Client: The target is a HIT family protein from Hyphomicrobiales, possibly one domain of it: MVHETYSRADVLRLIDNSDERHFLAELETGIVTLSRNRQYFKGYCFFSAKRKARELHDLPSEIRSKHLMEMALVAEAVQLAFGAKKMNVAFFGNAFAHVHWNIIPRYGTDPLPEDSIWTLDRKLIESHFLPEPEFSEVKATLRDVLLKLCERDRIPVSFS
The starting nanobody, numbered sequentially along its chain, is: QVQLQESGGGLVQPGGSLRLSCAASGLTSDILAMGWFRQAPGKEREFVAMIWWYTGITDYADSVKGRFTISRDNGKNTVYLQMDSLKPEDTAVYYCAALVLARDSGGRWRLTYSWGQGTQVTVSS

In silico complex, binder last:
């Protein structure tokens, strides 16, 4: 039986209408990408399963377990890199029904810091881009922390 | 290894001000945040203030909010604690701390604090 997977290019295009500039890392079960336009929440990224699945419980048990561990590790990396007071992690999939995680750092200074970001105007959420050199600095910082955590937990990671 | 050197402690009257400095050296690329803890005689070491290295986000203990300000020097691995409106209960040894993600002696990455040797702050008439 052949298992279907998404390519990196597909993940970038389908999840966030983005390209290779926003690729951060490839782990065993998923792709980490920096959100193109949600950077009011600096460090907001996606973690998307490589194995095609509509629902989390559609992932085969072994892959699902690794995927959840990797998702949690990506969230930890974002928090440590940027000092988020809280991490919000969510999969909805109504618009694109493939397993992917919004990994959202929350800061005490963001609007309505005690509420879901989905109570904010969507245009506000999706209108914040990182200019250079900050874009490159955020990528480098997150990659450095992610590398160290992946080595700690013996999880394979590639940045190329 | 990250090495931390504090300076700026001393004796000051209630209501006065002091500015502490902490310079980091060594493997400073492993630093995620830097800040200050303090320890009064007979008490446990307690958090005072922290600044996250890349975002500049700050955090403070409730007991010092509005009186103390943490900052960092652009281009240097130095943080400062400006202490205003000092009270006798602020008397303590102040320790610089760096939160680092670094290898331990067994080769495992660990999240840990590196500590300075401390500087005495005394608030007394």
């Amino acid at each position: 039986m052949v298992h279907e997977t998404y390519s990196r290019a597909d993940v970038l295009r389908l999840i966030d209408n983005s390209d290779e500039r926003h690729f951060l890392a490839e782990l065993e079960t998923g792709i980490v990408t920096l959100s193109r336009n949600r950077q009011y929440f600096k460090g907001y990224c996606f973690f998307s399963a490589k194995r095609k699945a509509r629902e989390l419980h559609d992932l085969p048990s072994e892959i699902r377990s690794k995927h959840l561990m990797e998702m949690a590790l990506v969230a930890e990396a974002v928090q440590l890199a940027f000092g988020a007071k809280k991490m919000n992690v969510a999969f909805f999939g109504n618009a694109f029904a493939h397993v992917h995680w919004n990994i959202i750092p929350r800061y005490g200074t963001d609007p309505l810091p005690e509420d879901s970001i989905w109570t904010l105007d969507r245009k506000l959420i999706e209108s914040h881009f990182l200019p250079e050199p900050e874009f490159s600095e955020v990528k480098a910082t997150l990659r450095d922390v992610l590398l160290k955590l992946c080595e700690r937990d013996r999880i394979p990671v590639s940045f190329s | 290894q990250v090495q931390l050197q504090e300076s700026g402690g001393g004796l000051v009257q209630p209501g006065g001000s002091l500015r502490l400095s902490c310079a980091a050296s060594g493997l400073t690329s492993d630093i995620l945040a830097m800040g200050w803890f303090r320890q009064a005689p007979g008490k446990e070491r307690e958090f005072v203030a922290m600044i996250w290295w890349y975002t500049g986000i700050t955090d403070y203990a409730d007991s010092v909010k509005g009186r103390f300000t943490i900052s960092r020097d652009n281009g240097k691995n130095t943080v400062y604690l400006q202490m205003d409106s000092l009270k006798p209960e602020d008397t303590a040894v102040y320790y610089c701390a760096a939160l680092v993600l670094a290898r331990d002696s067994g080769g495992r990455w660990r999240l840990t604090y590196s500590w300075g040797q401390g500087t005495q702050v005394t608030v007394s008439s």
Structures and binding effects alike are computed here; they are plausible predictions, not measurements.

Client: I was wondering whether you might tell me if the Leu32 to Pro (CDR1) plus Thr55 to Arg (CDR2) mutant is a weaker binder of the target.

Consultant: Yes, a far weaker one by prediction, so the starting design stays the reference. There, the binder's Leu32 packs against target Leu80, while Thr55 hydrogen-bonds to the backbone of target Phe82 and packs on it. In the mutant, the model finds no dependable placement for either residue. Swapping small Thr55 for a long, charged Arg may be part of the problem, but the pair can't be separated.

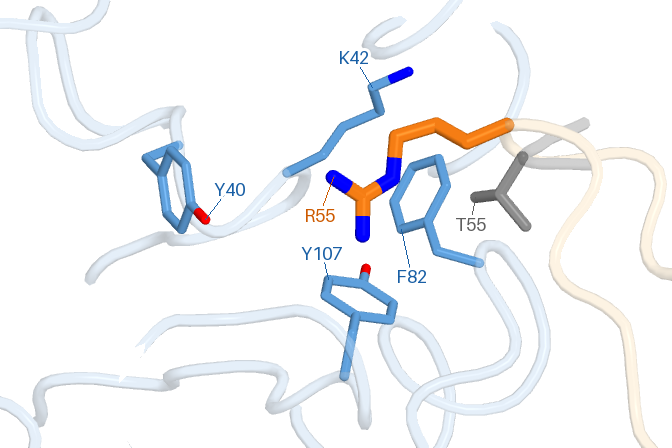
Thr55 to Arg, old side chain gray and new one orange, laid onto the earlier design's pose near target Lys42, Phe82 and Tyr107 in blue. Each close-up shows one of several predicted models, with close polar atoms joined by dashes; some don't hold up in repeat predictions, and the text doesn't count them.

Client: Where does the Asp59 to Pro (CDR2), Leu101 to Thr (CDR3) mutant land relative to the reference?

Consultant: Far below it, the model predicts, and the reference is unchanged. Asp59 has no steady target contact in the reference, whereas Leu101 lies on target Lys148 and Leu149, in a helix. The mutant loses its well-defined pose. Thr is smaller and more polar than Leu, which plausibly weakens that packing, though Pro59 could also contribute.

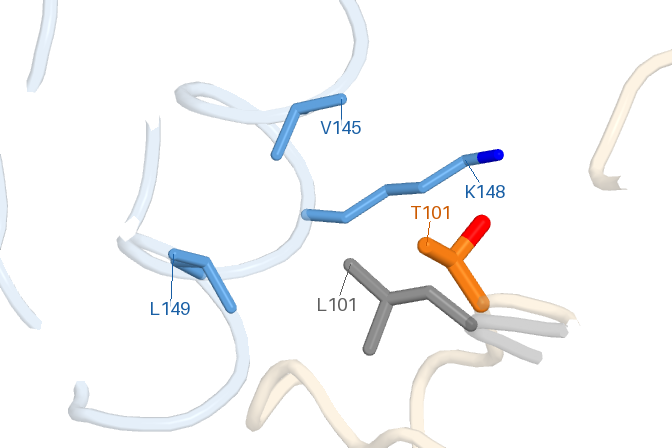
Leu101 to Thr laid onto the earlier design's pose, with target Val145, Lys148 and Leu149.

Client: I am working through a panel of designs and would appreciate your view: do Leu32 to Ile and Leu101 to His together make the binder stick better?

Consultant: No, predicted binding becomes far worse, and the reference stands. Leu32 covers target Leu80, and Leu101 covers Lys148 and Leu149. Neither replacement gets a trustworthy position in the model. Ile is a close relative of Leu, so the more polar His101 looks the likelier culprit, but that is only an inference from a double mutant.

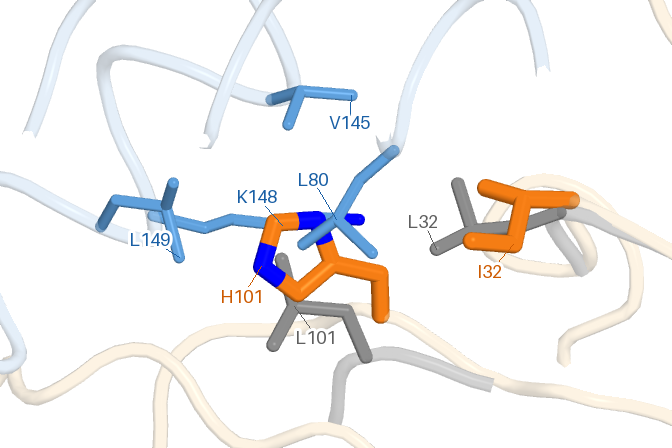
Leu32 to Ile and Leu101 to His laid onto the earlier design's pose, with target Leu80, Val145, Lys148 and Leu149.

Client: Is the mutant with Arg103 to Tyr and Trp109 to Asp, both in CDR3, a weaker binder?

Consultant: Yes, much weaker by prediction; the reference is kept. Arg103 forms a salt bridge with target Glu151. Trp109 hydrogen-bonds to that same Glu151 and packs on Lys148, Glu151 and Arg152. The mutant's interface can't be placed with confidence. One likely reason is charge: Tyr gives up the positive partner for Glu151, and Asp109 brings a second negative charge close to it.

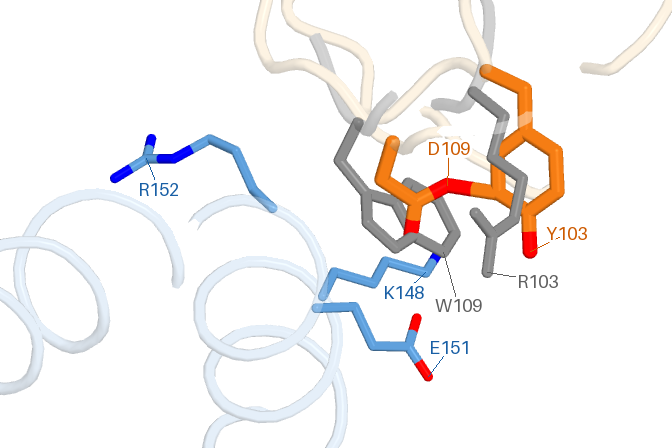
Arg103 to Tyr and Trp109 to Asp, with target Lys148, Glu151 and Arg152.

Client: Where does a gentler-looking pair at those positions, Arg103 to Ile with Trp109 to Phe, land?

Consultant: Again far below the reference in the predictions, so nothing is carried forward. Phe109 keeps an aromatic ring, but it can't hydrogen-bond through its side chain as Trp109 does with target Glu151. Ile103, being uncharged, can't replace the salt bridge to that residue. Losing both polar links plausibly explains the lost pose, without showing which matters more.

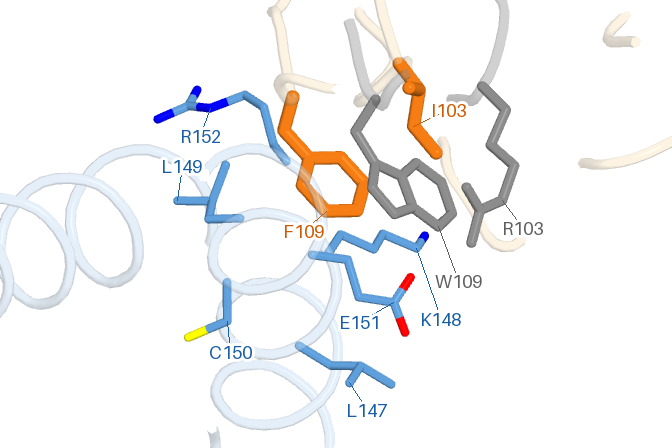
Arg103 to Ile and Trp109 to Phe laid onto the earlier design's pose, with target Lys148, Glu151 and Arg152 among the residues drawn.

Client: Does Leu111 to Lys, late in CDR3, make the binder stick better?

Consultant: No, it is predicted to bind worse, and the reference remains. Leu111 only grazes target Leu80, yet replacing it costs the model its confident pose. This is a single mutation, so the drop belongs to it. Placing a charged side chain beside a greasy leucine is the probable reason.

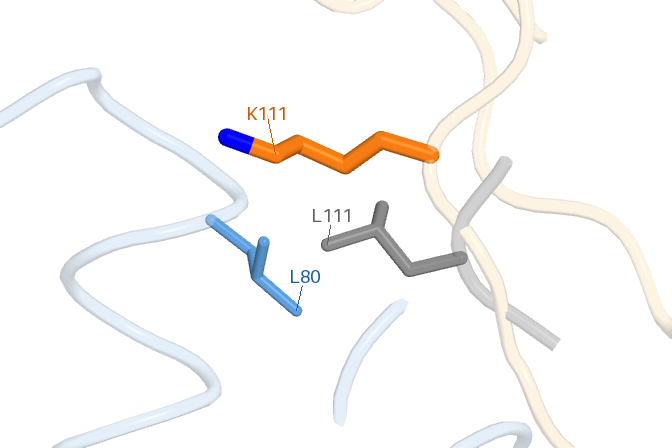
Leu111 to Lys beside target Leu80.

Client: I was wondering whether Leu32 to Phe with Tyr54 to Ile (CDR2) makes for a weaker binder.

Consultant: Yes, a far weaker one, as modelled; the reference holds. Leu32 rests on target Leu80, and Tyr54 packs on target Thr141. Both replacements are hydrophobic, yet neither settles reliably. The contacts don't say why, nor which mutation does the harm.

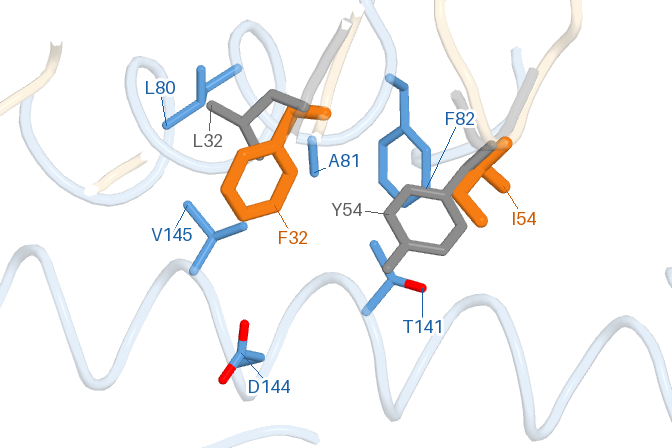
Leu32 to Phe and Tyr54 to Ile, with target Leu80, Phe82, Thr141 and Val145 among the residues drawn.

Client: Where does the Thr28 to Ile (CDR1), Thr112 to Ser (CDR3) mutant land?

Consultant: On par with the reference, by prediction, so the reference doesn't change. Neither position has a steady target contact before or after. With nothing at the interface altered, a flat result is unsurprising.

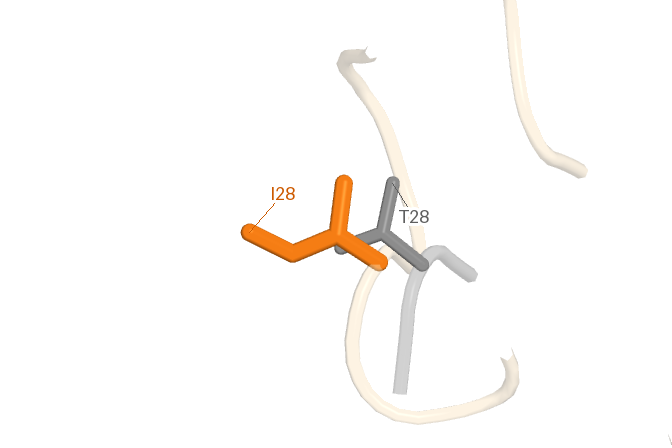
Thr28 to Ile, with no target residue close enough to be drawn.

Client: And Thr112 to Ser alone: does it improve binding?

Consultant: No, predicted binding stays roughly where it was, and the reference is kept. Residue 112 touches nothing steadily on the target as Thr or as Ser. Both are small and polar, so this is a mild exchange. Taken with the previous mutant, it suggests that Ile28 adds little either way.

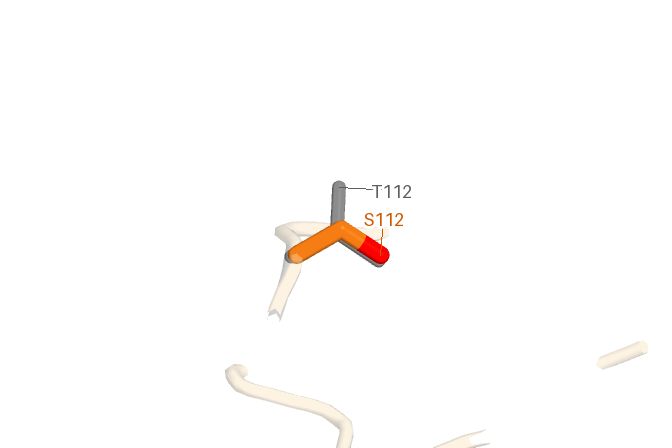
Thr112 to Ser, with no target residue close enough to be drawn.

Client: Does Tyr54 to Phe make this a weaker binder?

Consultant: Not weaker; stronger, the model predicts, and this mutant becomes the reference. Tyr54 packs only on target Thr141. Phe54 reaches Phe82, Glu137, Val138 and Thr141, a patch spanning two helical stretches. Removing the polar hydroxyl probably suits the hydrophobic part of that patch.

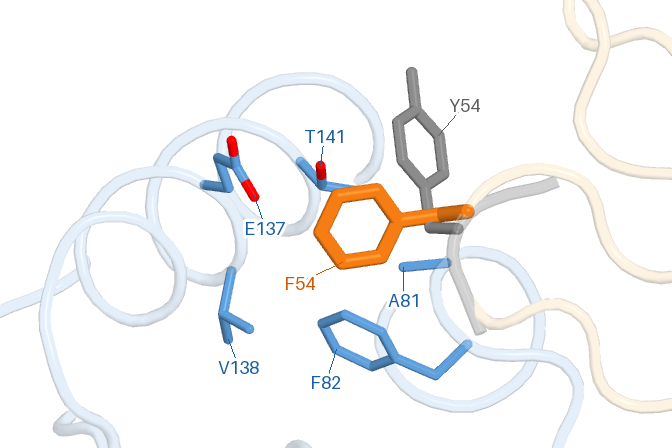
Tyr54 to Phe, with target Ala81, Phe82, Glu137, Val138 and Thr141.

Client: Where does Arg103 to Ile with Arg108 to Asp, both in CDR3, land against the new reference?

Consultant: Far below it in the predictions, so the Phe54 design stays. Arg108 sits near target Arg154, a like-charge clash that Asp might be expected to relieve. But Ile103 also removes the salt bridge to target Glu151, and the pose is lost. That missing bridge is a reasonable suspect; the value of Asp108 by itself remains unknown.

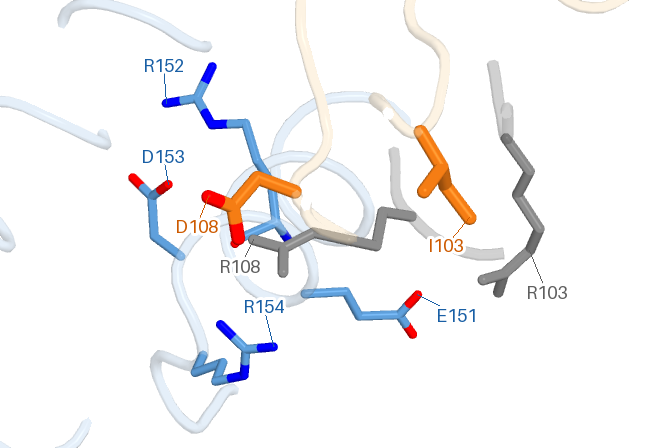
Arg103 to Ile and Arg108 to Asp laid onto the earlier design's pose, with target Glu151, Arg152, Asp153 and Arg154.

Client: Do Ile57 to Val (CDR2) and Val100 to Leu (CDR3) together make the binder stick better?

Consultant: Yes, predicted binding improves, and both mutations carry forward into the new reference. Residue 57 packs on target Tyr107 as either Ile or Val, and residue 100 has no steady target contact in either form. The contacts therefore don't explain the gain, and it can't be assigned to one mutation.

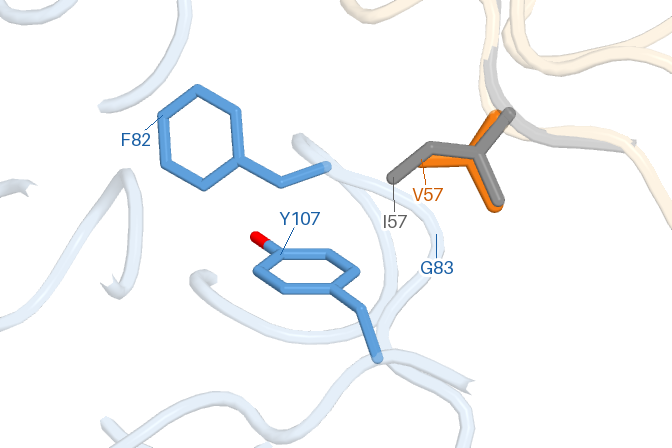
Ile57 to Val, with target Phe82, Gly83 and Tyr107.

Client: Is the mutant with Phe54 to Asn, and Val57 returned to Ile, a weaker binder?

Consultant: Yes, weaker by prediction; the reference keeps Phe54 and Val57. Asn54 gains a hydrogen bond to target Thr141 and still packs on it, but loses Phe82, Glu137 and Val138. Ile57 holds on to Tyr107. The shrunken packing at 54 is a likely cause, though the reversal at 57 may contribute.

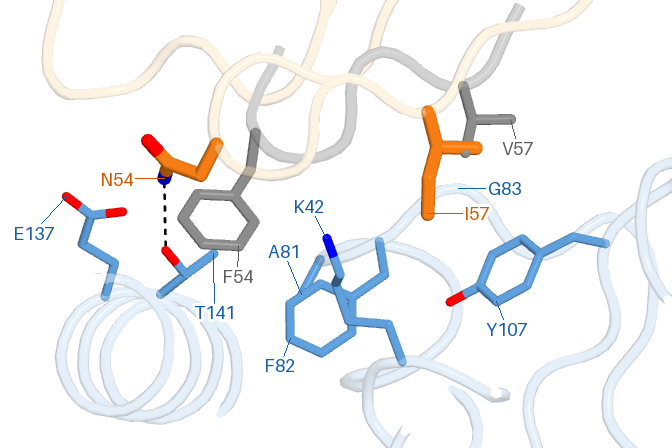
Phe54 to Asn and Val57 to Ile, with target Phe82, Tyr107, Glu137 and Thr141 among the residues drawn.

Client: Where does Phe54 to Thr land?

Consultant: On par, as predicted, so the reference is unchanged. Thr54 still packs on target Phe82, Glu137, Val138 and Thr141, and adds a hydrogen bond to Thr141. Elsewhere, Thr55 picks up Lys42 and Leu101 picks up Val145. Keeping the full patch may offset the loss of Phe's larger surface.

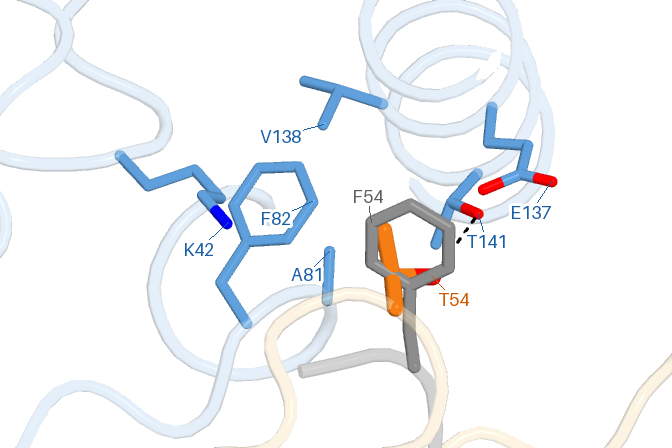
Phe54 to Thr, with target Phe82, Glu137, Val138 and Thr141 among the residues drawn.

Client: Do Phe54 to Leu and Thr55 to Ser together improve binding?

Consultant: No, predicted binding stays about the same, and the reference stands. Leu54 keeps the whole patch and adds target Ala81. Ser55 preserves both the hydrogen bond to the backbone of Phe82 and the packing there, as its hydroxyl makes possible. Leu32 regains Leu80 and Leu101 gains Val145, yet these extra contacts bring no predicted advantage.

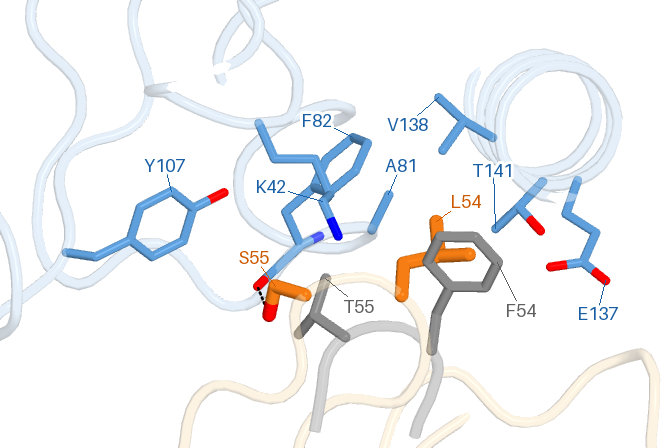
Phe54 to Leu and Thr55 to Ser, with target Ala81, Phe82, Glu137, Val138 and Thr141 among the residues drawn.

Client: Does Trp52 to Arg (CDR2), with Phe54 to Tyr, give a weaker binder?

Consultant: Yes, far weaker in the predictions, and the reference is retained. Trp52 hydrogen-bonds to the backbone of target Leu80 and packs on Phe82 and Gly83. With Arg52 and Tyr54, the model can't settle the interface. Trading a broad aromatic surface for a charged chain probably hurts, but the two mutations aren't separated.

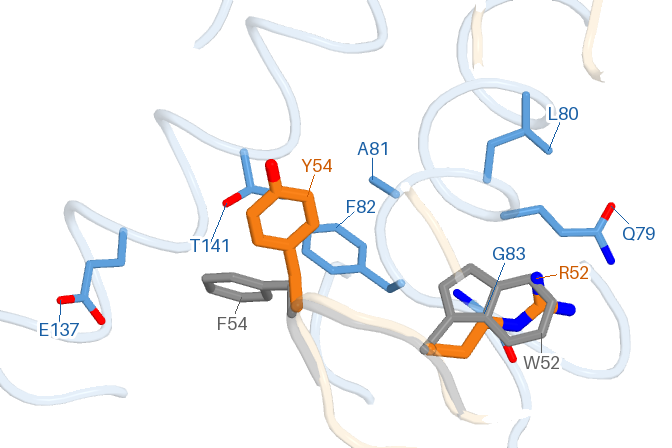
Trp52 to Arg and Phe54 to Tyr laid onto the earlier design's pose, with target Leu80, Phe82, Gly83 and Thr141 among the residues drawn.

Client: Where does Trp53 to Lys with Phe54 to Leu, both in CDR2, land?

Consultant: Above the reference, by prediction, so both mutations are carried forward. Leu54 packs on the same four target residues as Phe54, and residue 53 has no steady target contact as Trp or Lys. Leu101 gains Val145, but that also appears in mutants that are merely level. The contacts leave the improvement unexplained, and the pair shares the credit.

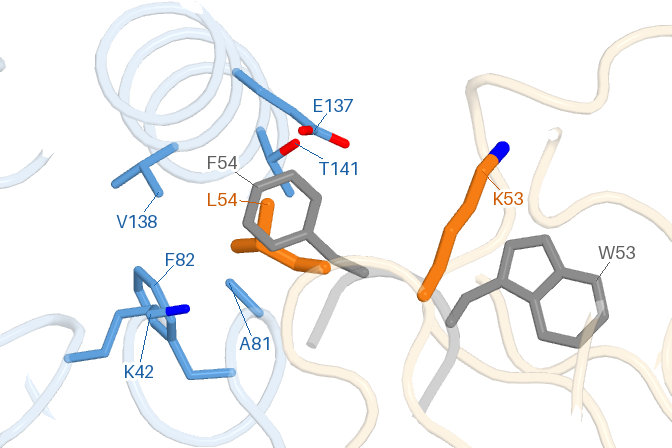
Trp53 to Lys and Phe54 to Leu, with target Phe82, Glu137, Val138 and Thr141 among the residues drawn.

Client: Which design is best overall, then?

Consultant: This last one, predicted to bind far better than the start, with Lys53, Leu54, Val57 and Leu100: QVQLQESGGGLVQPGGSLRLSCAASGLTSDILAMGWFRQAPGKEREFVAMIWKLTGVTDYADSVKGRFTISRDNGKNTVYLQMDSLKPEDTAVYYCAALLLARDSGGRWRLTYSWGQGTQVTVSS

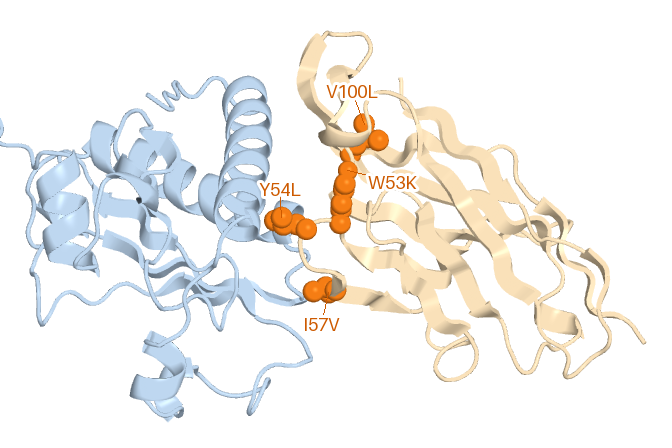
The whole final complex, target pale blue and binder pale orange, with the side chains that differ from the start as orange spheres.

Client: What does this target want from a binder?

Consultant: The predictions favor a greasy CDR2 centre flanked by well-placed charges. Position 54 should cover target Phe82, Glu137, Val138 and Thr141: Phe beats Tyr, Thr matches Phe, and Leu also fits, while Asn covers less and fares worse in a double mutant. Keep Trp at 52, and a small hydroxyl side chain at 55 for the backbone of Phe82. Val or Ile at 57 reaches Tyr107, with the preference unresolved.

In CDR3, keep Leu101 against the helix at Lys148 and Leu149, and Arg103 and Trp109 for Glu151. Every replacement tried at these three positions fails, though always in a pair. Leu111 should stay hydrophobic beside Leu80; Lys there is unfavorable on its own. Leu32 also looks worth keeping, with the same doubt about pairs.

Asp30 pairs with target Lys148 and, in the final design, Asp59 pairs with Lys85, so retaining both acids is sensible. Positions 28 and 112 appear free to vary. Above all, avoid removing the positive charge at 103, or putting polar or charged groups where the binder meets hydrophobic surface, unless the packing survives, as it does with Thr54.